# Substitutions in a nanobody designed against a Flavobacteriales N-acetyltransferase

The target is an N-acetyltransferase from a Flavobacteriales bacterium, possibly one domain of the full protein, and the binder is a 115-residue nanobody (VHH).

Target sequence: MSDLSRIPMVNDTSSRQFEMEVDGRMAKVEYELNGTKMFLTHAKVPKSLAGKGVGAEIVERVFTFIEENNLKLVPMCSFVTAHLRKHPEWKRIVEKGVEV

Starting nanobody: EVQLVESGGGLVQTGDSLRLSCAASGSTSGISISAWFRQAPGKQRELVARVTKEGRTYYADFAKVRFTISRDTAKQTVYLQMSSLRPEDTAVYYCAVDANGDFYWGQGTQVTVSS

This is the structural model for those sequences.
């Protein structure tokens, strides 16, 4: 419930998406990876999970993954862009020349 | 739902130019980002260029000088103007958009550049 930190995120590289299963429902962040650049194309959070912080949690985990793997973020969806604007400290992982 | 249809691909020679078109239909008012990707045989799909609804562009390094992305909002069409084409530009070129939080891909158009 309030302890989303204990729920694992899976990187399904064959489907090119990060997944978190919360209360039997799947939140996802889809991507394309090319070289060191990770293009986050779609963030999908089931409506039944709305208001529980799942969207922010999976995006934070994906950003952490990007940083820990020495990748650079290219946001391709408005959900990710909105998160970057709320948490501008994460702009440190954004690819040089990409305006958010 | 948004549907994307690419056109303008074909077989050309080194040094030629091509203009790819991507016509969007359906619920297009929510499009916030439009992009072109490409995929050569045996390689990963890679971004060529993207443009926001505000007109802000980003280009891959290989595309910065030779390619231009643009939008015609009235026609709901995104273009990729490619010049000085090289054999390494041979790929399937895909149009893609973010619309209201959903991401849509076109079917792709083949570009083949012969030496």
């Amino acid at each position: 419930m309030s302890d989303l930190s204990r729920i694992p995120m899976v990187n399904d590289t064959s489907s090119r998406q990060f997944e978190m299963e919360v209360d039997g429902r799947m939140a996802k962040v889809e991507y394309e990876l090319n070289g060191t650049k990770m293009f986050l194309t779609h963030a999908k959070v089931p409506k039944s999970l709305a208001g529980k912080g799942v969207g922010a949690e999976i995006v934070e985990r994906v950003f952490t993954f990007i940083e820990e793997n020495n990748l650079k973020l290219v946001p391709m969806c408005s959900f990710v862009t909105a998160h970057l604007r709320k948490h501008p400290e994460w702009k440190r992982i954004v690819e040089k020349g990409v305006e958010v | 739902e948004v549907q994307l249809v690419e056109s303008g691909g074909g077989l050309v020679q080194t040094g030629d130019s091509l203009r790819l078109s991507c016509a969007a239909s359906g619920s297009t008012s929510g499009i916030s980002i439009s992009a072109w990707f490409r995929q050569a045989p045996g390689k990963q799909r890679e971004l060529v260029a993207r443009v926001t609804k505000e007109g802000r562009t980003y280009y891959a390094d290989f595309a910065k000088v030779r390619f231009t992305i643009s939008r015609d909002t009235a026609k709901q069409t995104v273009y990729l103007q490619m010049s000085s084409l090289r054999p390494e530009d041979t790929a399937v070129y895909y149009c893609a958009v973010d619309a209201n939080g959903d991401f849509y891909w076109g079917q792709g158009t083949q570009v083949t550049v012969s030496s």

The site on the target takes in strand residues such as E32, N34, K37, F39, T41 and H42, the loop residues M76 and C77, and a loop running from E95 to E99. The nanobody meets it with all three CDR loops and part of its framework. Numbering is sequential along each chain and follows no antibody scheme.

All structures and binding outcomes here are computed, not measured. Each step alters the parent sequence, meaning the best design up to that point, and is compared with it.

## Step 1: I33P/D102S

Binder I33, in CDR1, rests on target M76, while D102, in CDR3, packs against and hydrogen-bonds to target H42. How does I33P/D102S look for binding?

Prediction: Poor; binding deteriorates, and the starting design remains the parent. The variant has no reliable pose. Proline may constrain CDR1 and serine may fall short of H42, but the two effects cannot be separated.

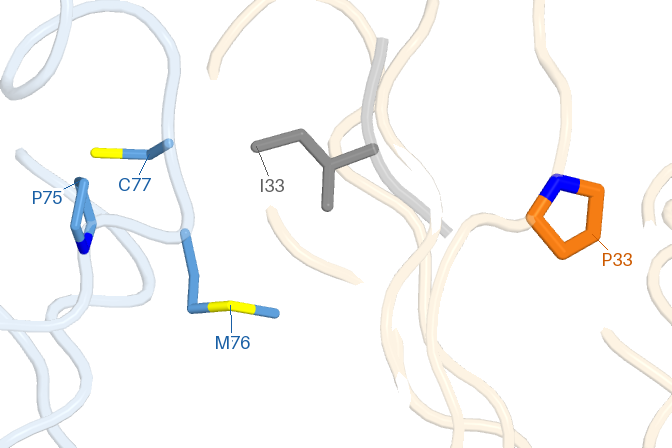
I33P, laid onto the parent's pose, near target P75, M76 and C77, with old side chains gray, new ones orange and target residues blue in all close-ups. The close-ups each come from a single predicted structure, whose polar contacts are dashed; the text counts only contacts that most of the models share.

## Step 2: I33S/D98Y

Binder I33 touches target M76, and D98, in CDR3, touches the neighboring target C77. Can the I33S/D98Y variant out-bind the parent sequence?

Prediction: No, it falls short and is dropped. Its position on the target is uncertain. Serine offers methionine little nonpolar surface, and tyrosine may crowd C77; either could be responsible.

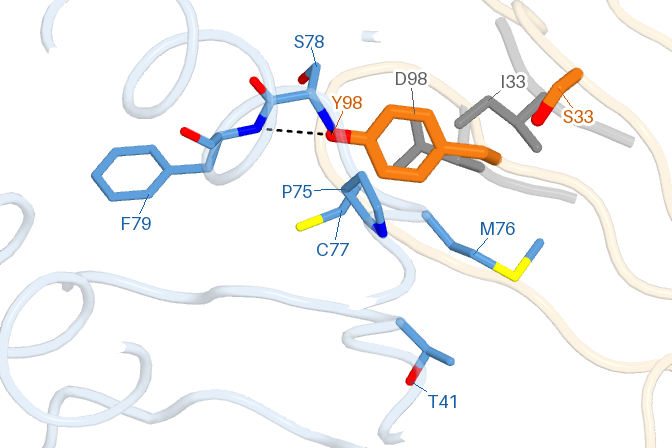
I33S/D98Y near target P75, M76, C77 and S78.

## Step 3: F103L

Binder F103, in CDR3, lies against target T41, H42 and M76. Does F103L cost us anything in binding?

Prediction: Yes, binding is lost relative to the parent, which stays. No dependable pose emerges. Leucine is also hydrophobic, so that property alone seems insufficient here.

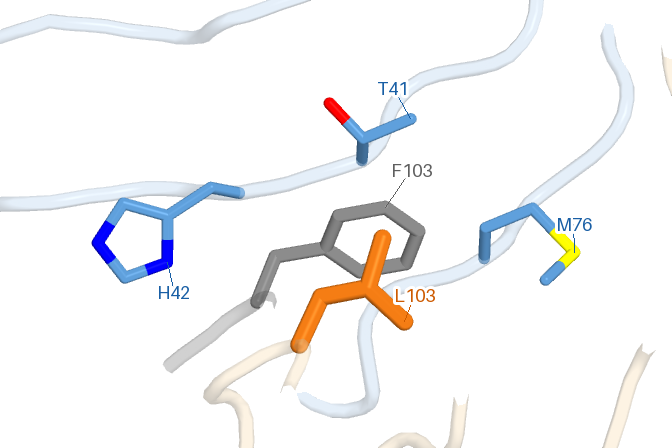
F103L beside target T41, H42 and M76.

## Step 4: R50G/F103Y

Binder R50, in CDR2, packs against target M76, which F103 also touches along with target T41 and H42. In the computational model, does R50G/F103Y tighten or loosen the complex?

Prediction: It loosens the complex and is set aside. The nanobody cannot be placed with confidence. Glycine removes a long side chain from beside M76 and tyrosine adds a hydroxyl, leaving the cause ambiguous.

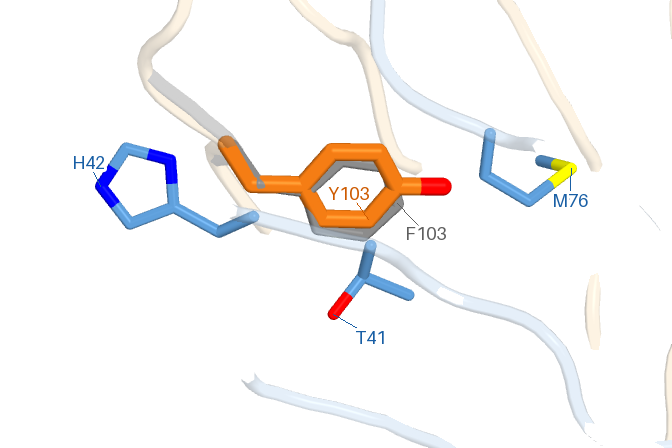
F103Y, laid onto the parent's pose, beside target T41, H42 and M76.

## Step 5: I33W

Binder I33 presents a compact, branched side chain to target M76. How does I33W look for binding?

Prediction: Poor; binding weakens, so isoleucine stays. There is no trustworthy pose to inspect, but the much larger indole ring may not fit the space around M76.

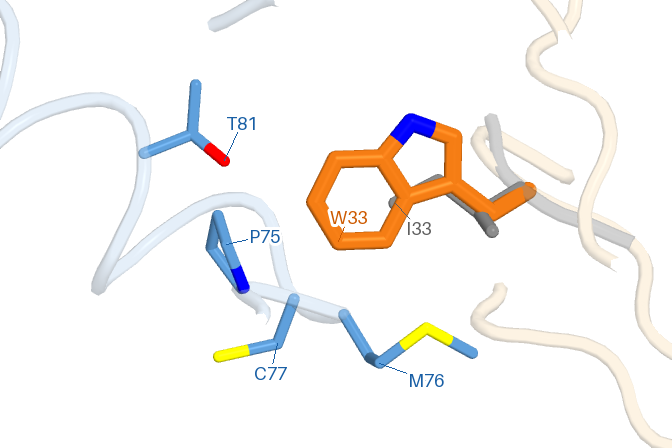
I33W near target P75, M76, C77 and T81.

## Step 6: D98F

Binder D98 holds a short, acidic side chain against target C77. Can the D98F variant out-bind the parent sequence?

Prediction: No, it falls short, and the parent is unchanged. The binding arrangement is unresolved. A large nonpolar ring may be a poor replacement for a small polar group here.

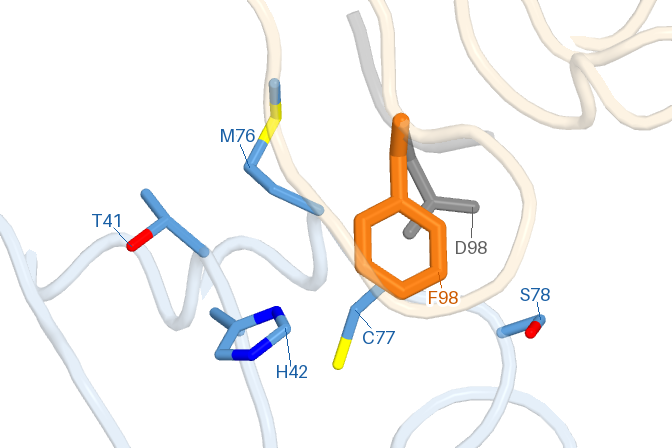
D98F near target H42, M76, C77 and S78.

## Step 7: R50H/F103W

Binder R50 and F103 both touch target M76, and F103 also reaches target T41 and H42. Does R50H/F103W cost us anything in binding?

Prediction: Yes, binding declines, and neither substitution is kept. The model settles on no clear pose. Histidine has less reach than arginine and tryptophan needs more room than phenylalanine, so either might disturb the fit.

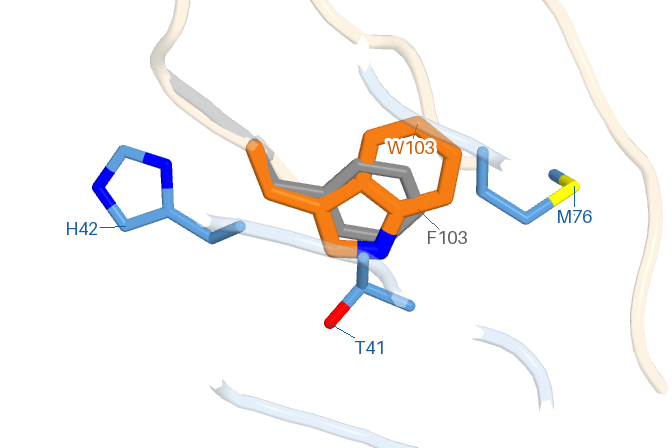
F103W, laid onto the parent's pose, beside target T41, H42 and M76.

## Step 8: D98Q/G101Y

In CDR3, binder D98 contacts target C77, and the backbone of G101 hydrogen-bonds to target H42. Does D98Q/G101Y tighten or loosen the modelled complex?

Prediction: It loosens the complex and is discarded. The pose is too doubtful to interpret. Losing aspartate's charge could matter, as could losing the backbone freedom of glycine.

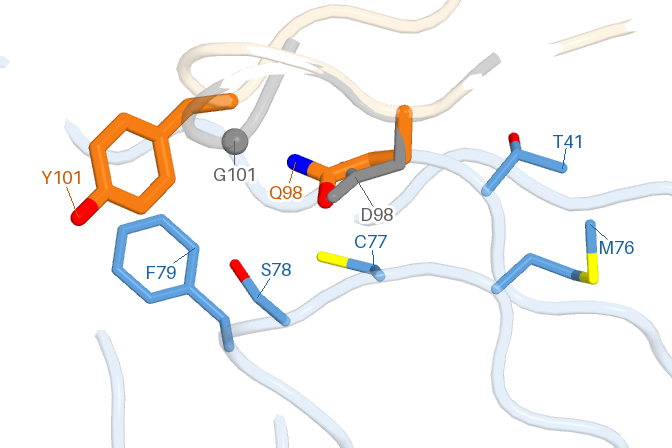
D98Q/G101Y near target T41, M76, C77, S78 and F79.

## Step 9: I33L/F103H

Binder I33 and F103 share target M76, with F103 extending to target T41 and H42. How does I33L/F103H look for binding?

Prediction: Poor; binding deteriorates, and the parent stands. No convincing placement is found. Leucine shifts the branch point and histidine makes the ring polar, but neither can be singled out.

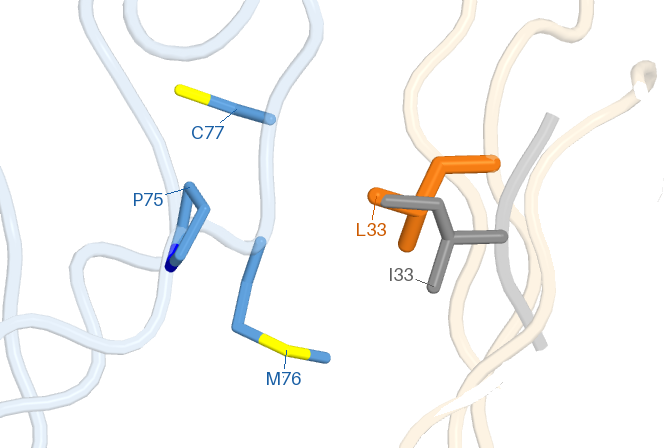
I33L near target P75, M76 and C77.

## Step 10: D98Y

Binder D98, which touches target C77, now becomes tyrosine without an accompanying substitution. Can the D98Y variant out-bind the parent sequence?

Prediction: No, it falls short, and aspartate remains. The pose is again uncertain. Together with D98F, this suggests that an aromatic ring is unsuitable here, with or without a hydroxyl.

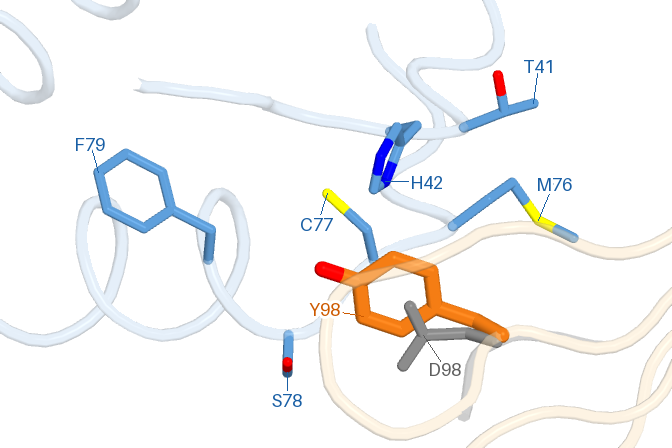
D98Y, laid onto the parent's pose, near target M76, C77 and S78.

## Step 11: R50S/R56W

In CDR2, binder R50 lies against target M76, while R56 only grazes target E99. Does R50S/R56W cost us anything in binding?

Prediction: Yes, binding suffers, and both arginines stay. The model gives no reliable geometry. The pair removes two positive charges near the acidic residues of the target's E95–E99 loop, which may contribute.

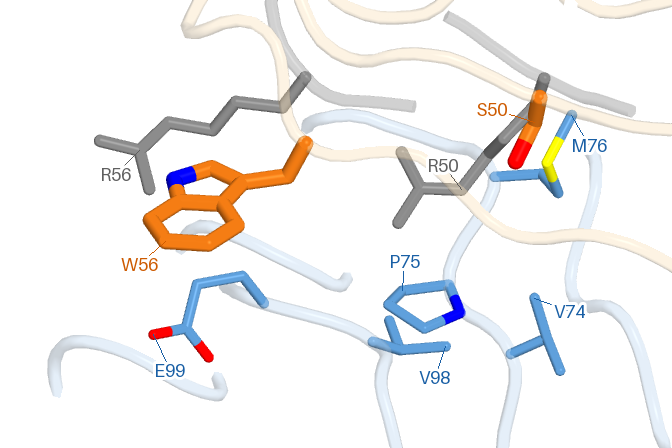
R50S/R56W near target P75, M76, V98 and E99.

## Step 12: S32G/R56K

Binder S32, in CDR1, has no lasting contact with the target, and R56 brushes target E99. Does S32G/R56K tighten or loosen the modelled complex?

Prediction: It tightens the complex greatly and becomes the parent sequence. Binder K56 packs against E99, while G32 remains out of steady contact. Binder R50 gains a hydrogen bond to the backbone of target P75, and binder D102 stops packing on target H42. Lysine may settle against the glutamate more easily while keeping a positive charge, and glycine may relax CDR1; the credit belongs to the pair.

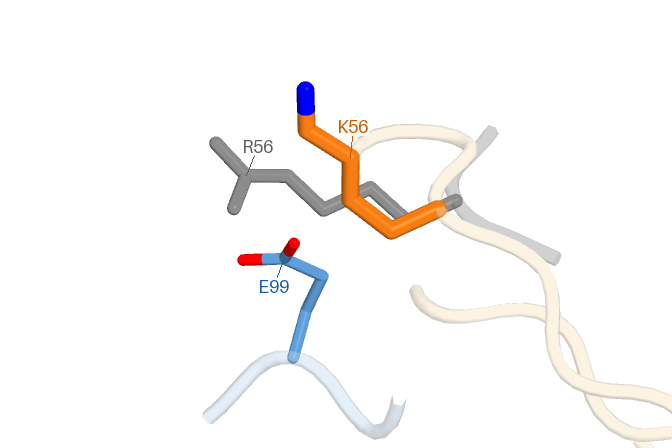
R56K beside target E99.

## Step 13: N100G

Binder N100, in CDR3, makes no steady contact with the target. How does N100G look for binding?

Prediction: Promising; binding improves, and N100G joins the parent sequence. The glycine makes no steady contact either, although binder L47 regains the packing on target M76 seen in the starting design. The contacts do not explain the gain well; glycine may let CDR3 turn more comfortably.

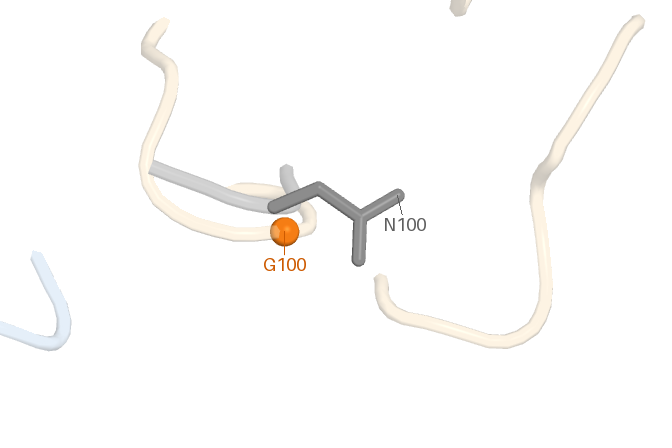
N100G, with no target residue close enough to be drawn.

## Step 14: S29F/F103S

Binder S29, in CDR1, has no persistent target contact, whereas F103 touches target T41, H42 and M76. Can the S29F/F103S variant out-bind the parent sequence?

Prediction: Yes, it can, and both substitutions are carried forward. Binder F29 has no persistent contact, and S103 touches only H42. Binder W105 now packs on T41, while binder G101 loses its backbone hydrogen bond to H42.

A small residue at 103 may make room for W105, which the larger leucine, tyrosine, tryptophan and histidine would not. However, those were tried in a different parent, and S29F may contribute here.

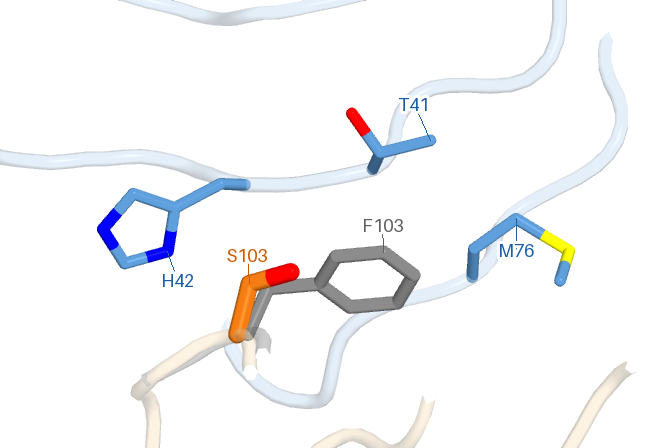
F103S beside target T41, H42 and M76.

## Step 15: Y58E

Binder Y58, in CDR2, hydrogen-bonds to target K37 and E95 and packs against target E95 and V98. Does Y58E cost us anything in binding?

Prediction: Yes, a great deal of binding is lost, so tyrosine stays. The variant has no credible pose. Glutamate probably fails twice over, removing the ring's packing surface and bringing negative charge near E95.

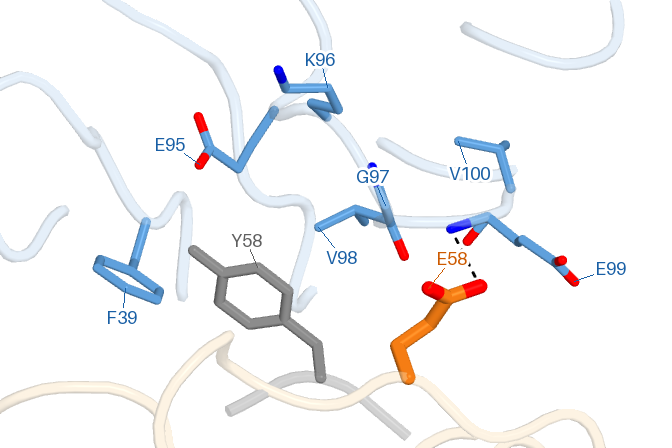
Y58E near target F39, E95, G97, V98 and E99.

## Step 16: A35V

Binder A35, in CDR1, makes only glancing contact with target M76. Does A35V tighten or loosen the modelled complex?

Prediction: It loosens the complex sharply and is not kept. Valine does pack on M76, and binder F37 and Y58 gain contacts with target F39 and G97, respectively. But binder F37 and R45 lose their packing on target E32, and binder L47 loses its backbone hydrogen bond to target N34. The extra bulk seems to shift the framework away from that strand.

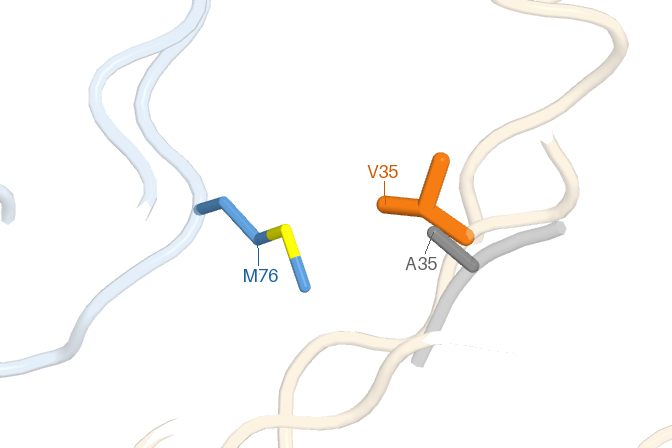
A35V beside target M76.

## Step 17: D98E/G101D

Binder D98 now packs on target C77 and S78 and hydrogen-bonds to the S78 backbone. Binder G101 uses its own backbone to hydrogen-bond to S78. How does D98E/G101D look for binding?

Prediction: Very poor; binding deteriorates steeply, and the parent is retained. E98 keeps the aspartate's contacts and adds another hydrogen bond to S78, while D101 loses its bond to S78 and merely skims target H42. Replacing glycine may distort the loop, or the nearby acids may repel each other; neither substitution is tested alone.

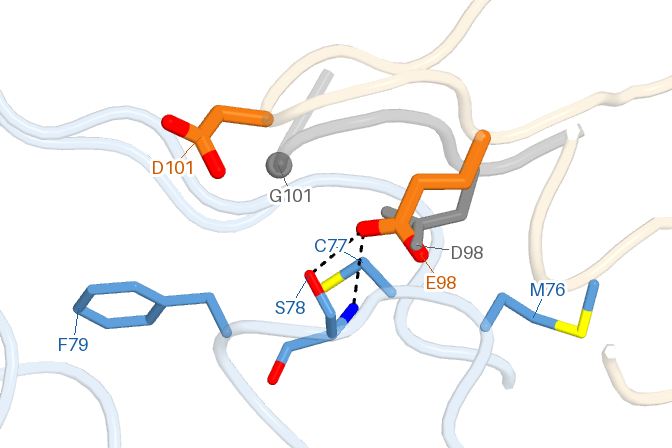
D98E/G101D near target M76, C77, S78 and F79.

## Step 18: I33F

Binder I33 still packs only against target M76. Can the I33F variant out-bind the parent sequence?

Prediction: No, it falls far short and is dropped. The ring spreads over target P75, M76, C77, S78 and T81. Binder K56 and G101 gain hydrogen bonds involving target V100 and H42, respectively, and binder Y58 reaches target V74.

Meanwhile, binder R45 stops packing on target E32, and both R45 and binder L47 lose their backbone hydrogen bonds to target N34. As with A35V, added bulk near M76 appears to pry the framework off the strand.

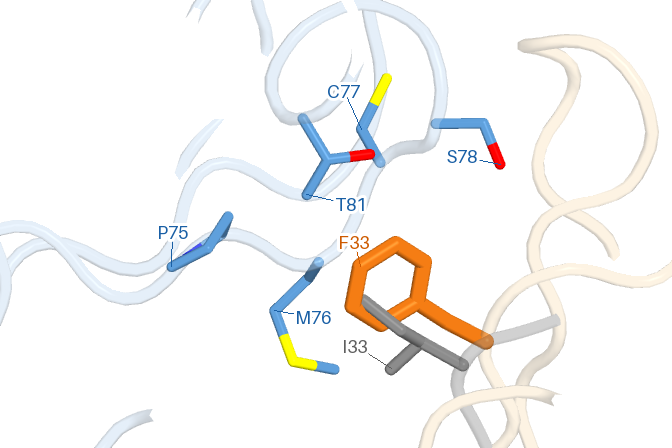
I33F beside target P75, M76, C77, S78 and T81.

## The best design and what the target favors

The best design is the one from step 14, carrying S29F/S32G/R56K/N100G/F103S. It is predicted to bind far better than the starting nanobody, and its modelled interface is confident.

Final nanobody: EVQLVESGGGLVQTGDSLRLSCAASGSTFGIGISAWFRQAPGKQRELVARVTKEGKTYYADFAKVRFTISRDTAKQTVYLQMSSLRPEDTAVYYCAVDAGGDSYWGQGTQVTVSS

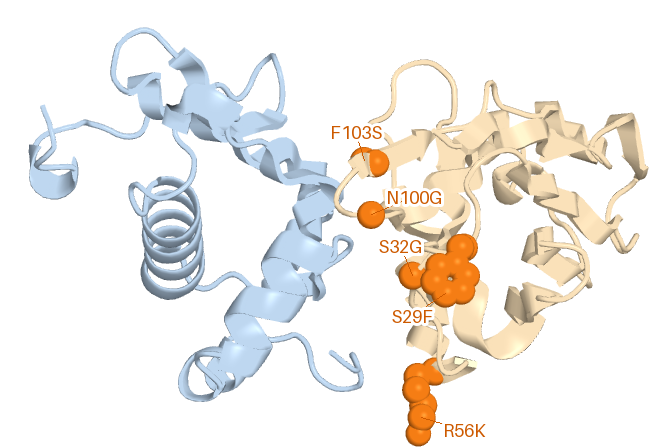
The whole final complex, with the target pale blue, the binder pale orange and side chains that differ from the start as orange spheres.

The predictions favor surrounding target M76 with binder I33, F37, L47 and R50, and keeping a small alanine at binder position 35. No replacement for I33 helps. R50 also hydrogen-bonds to the backbone of target P75 and E99, though it is never changed alone. Binder R45 and L47 should keep their backbone hydrogen bonds to target N34.

Facing the target's E95–E99 loop, the predictions favor tyrosine at binder position 58, for both packing and hydrogen bonding, and lysine at 56, introduced together with G32. In CDR3 they favor a short acid at 98 against target C77 and S78, and glycines at 100 and 101. Serine at 103, introduced with F29, touches target H42 while binder W105 covers target T41.

The binder changes to avoid are aromatic rings at 33 or 98, added bulk at 35 and glutamate at 58. In these models, extra local contacts do not pay when the framework's hold on target E32 and N34 gives way.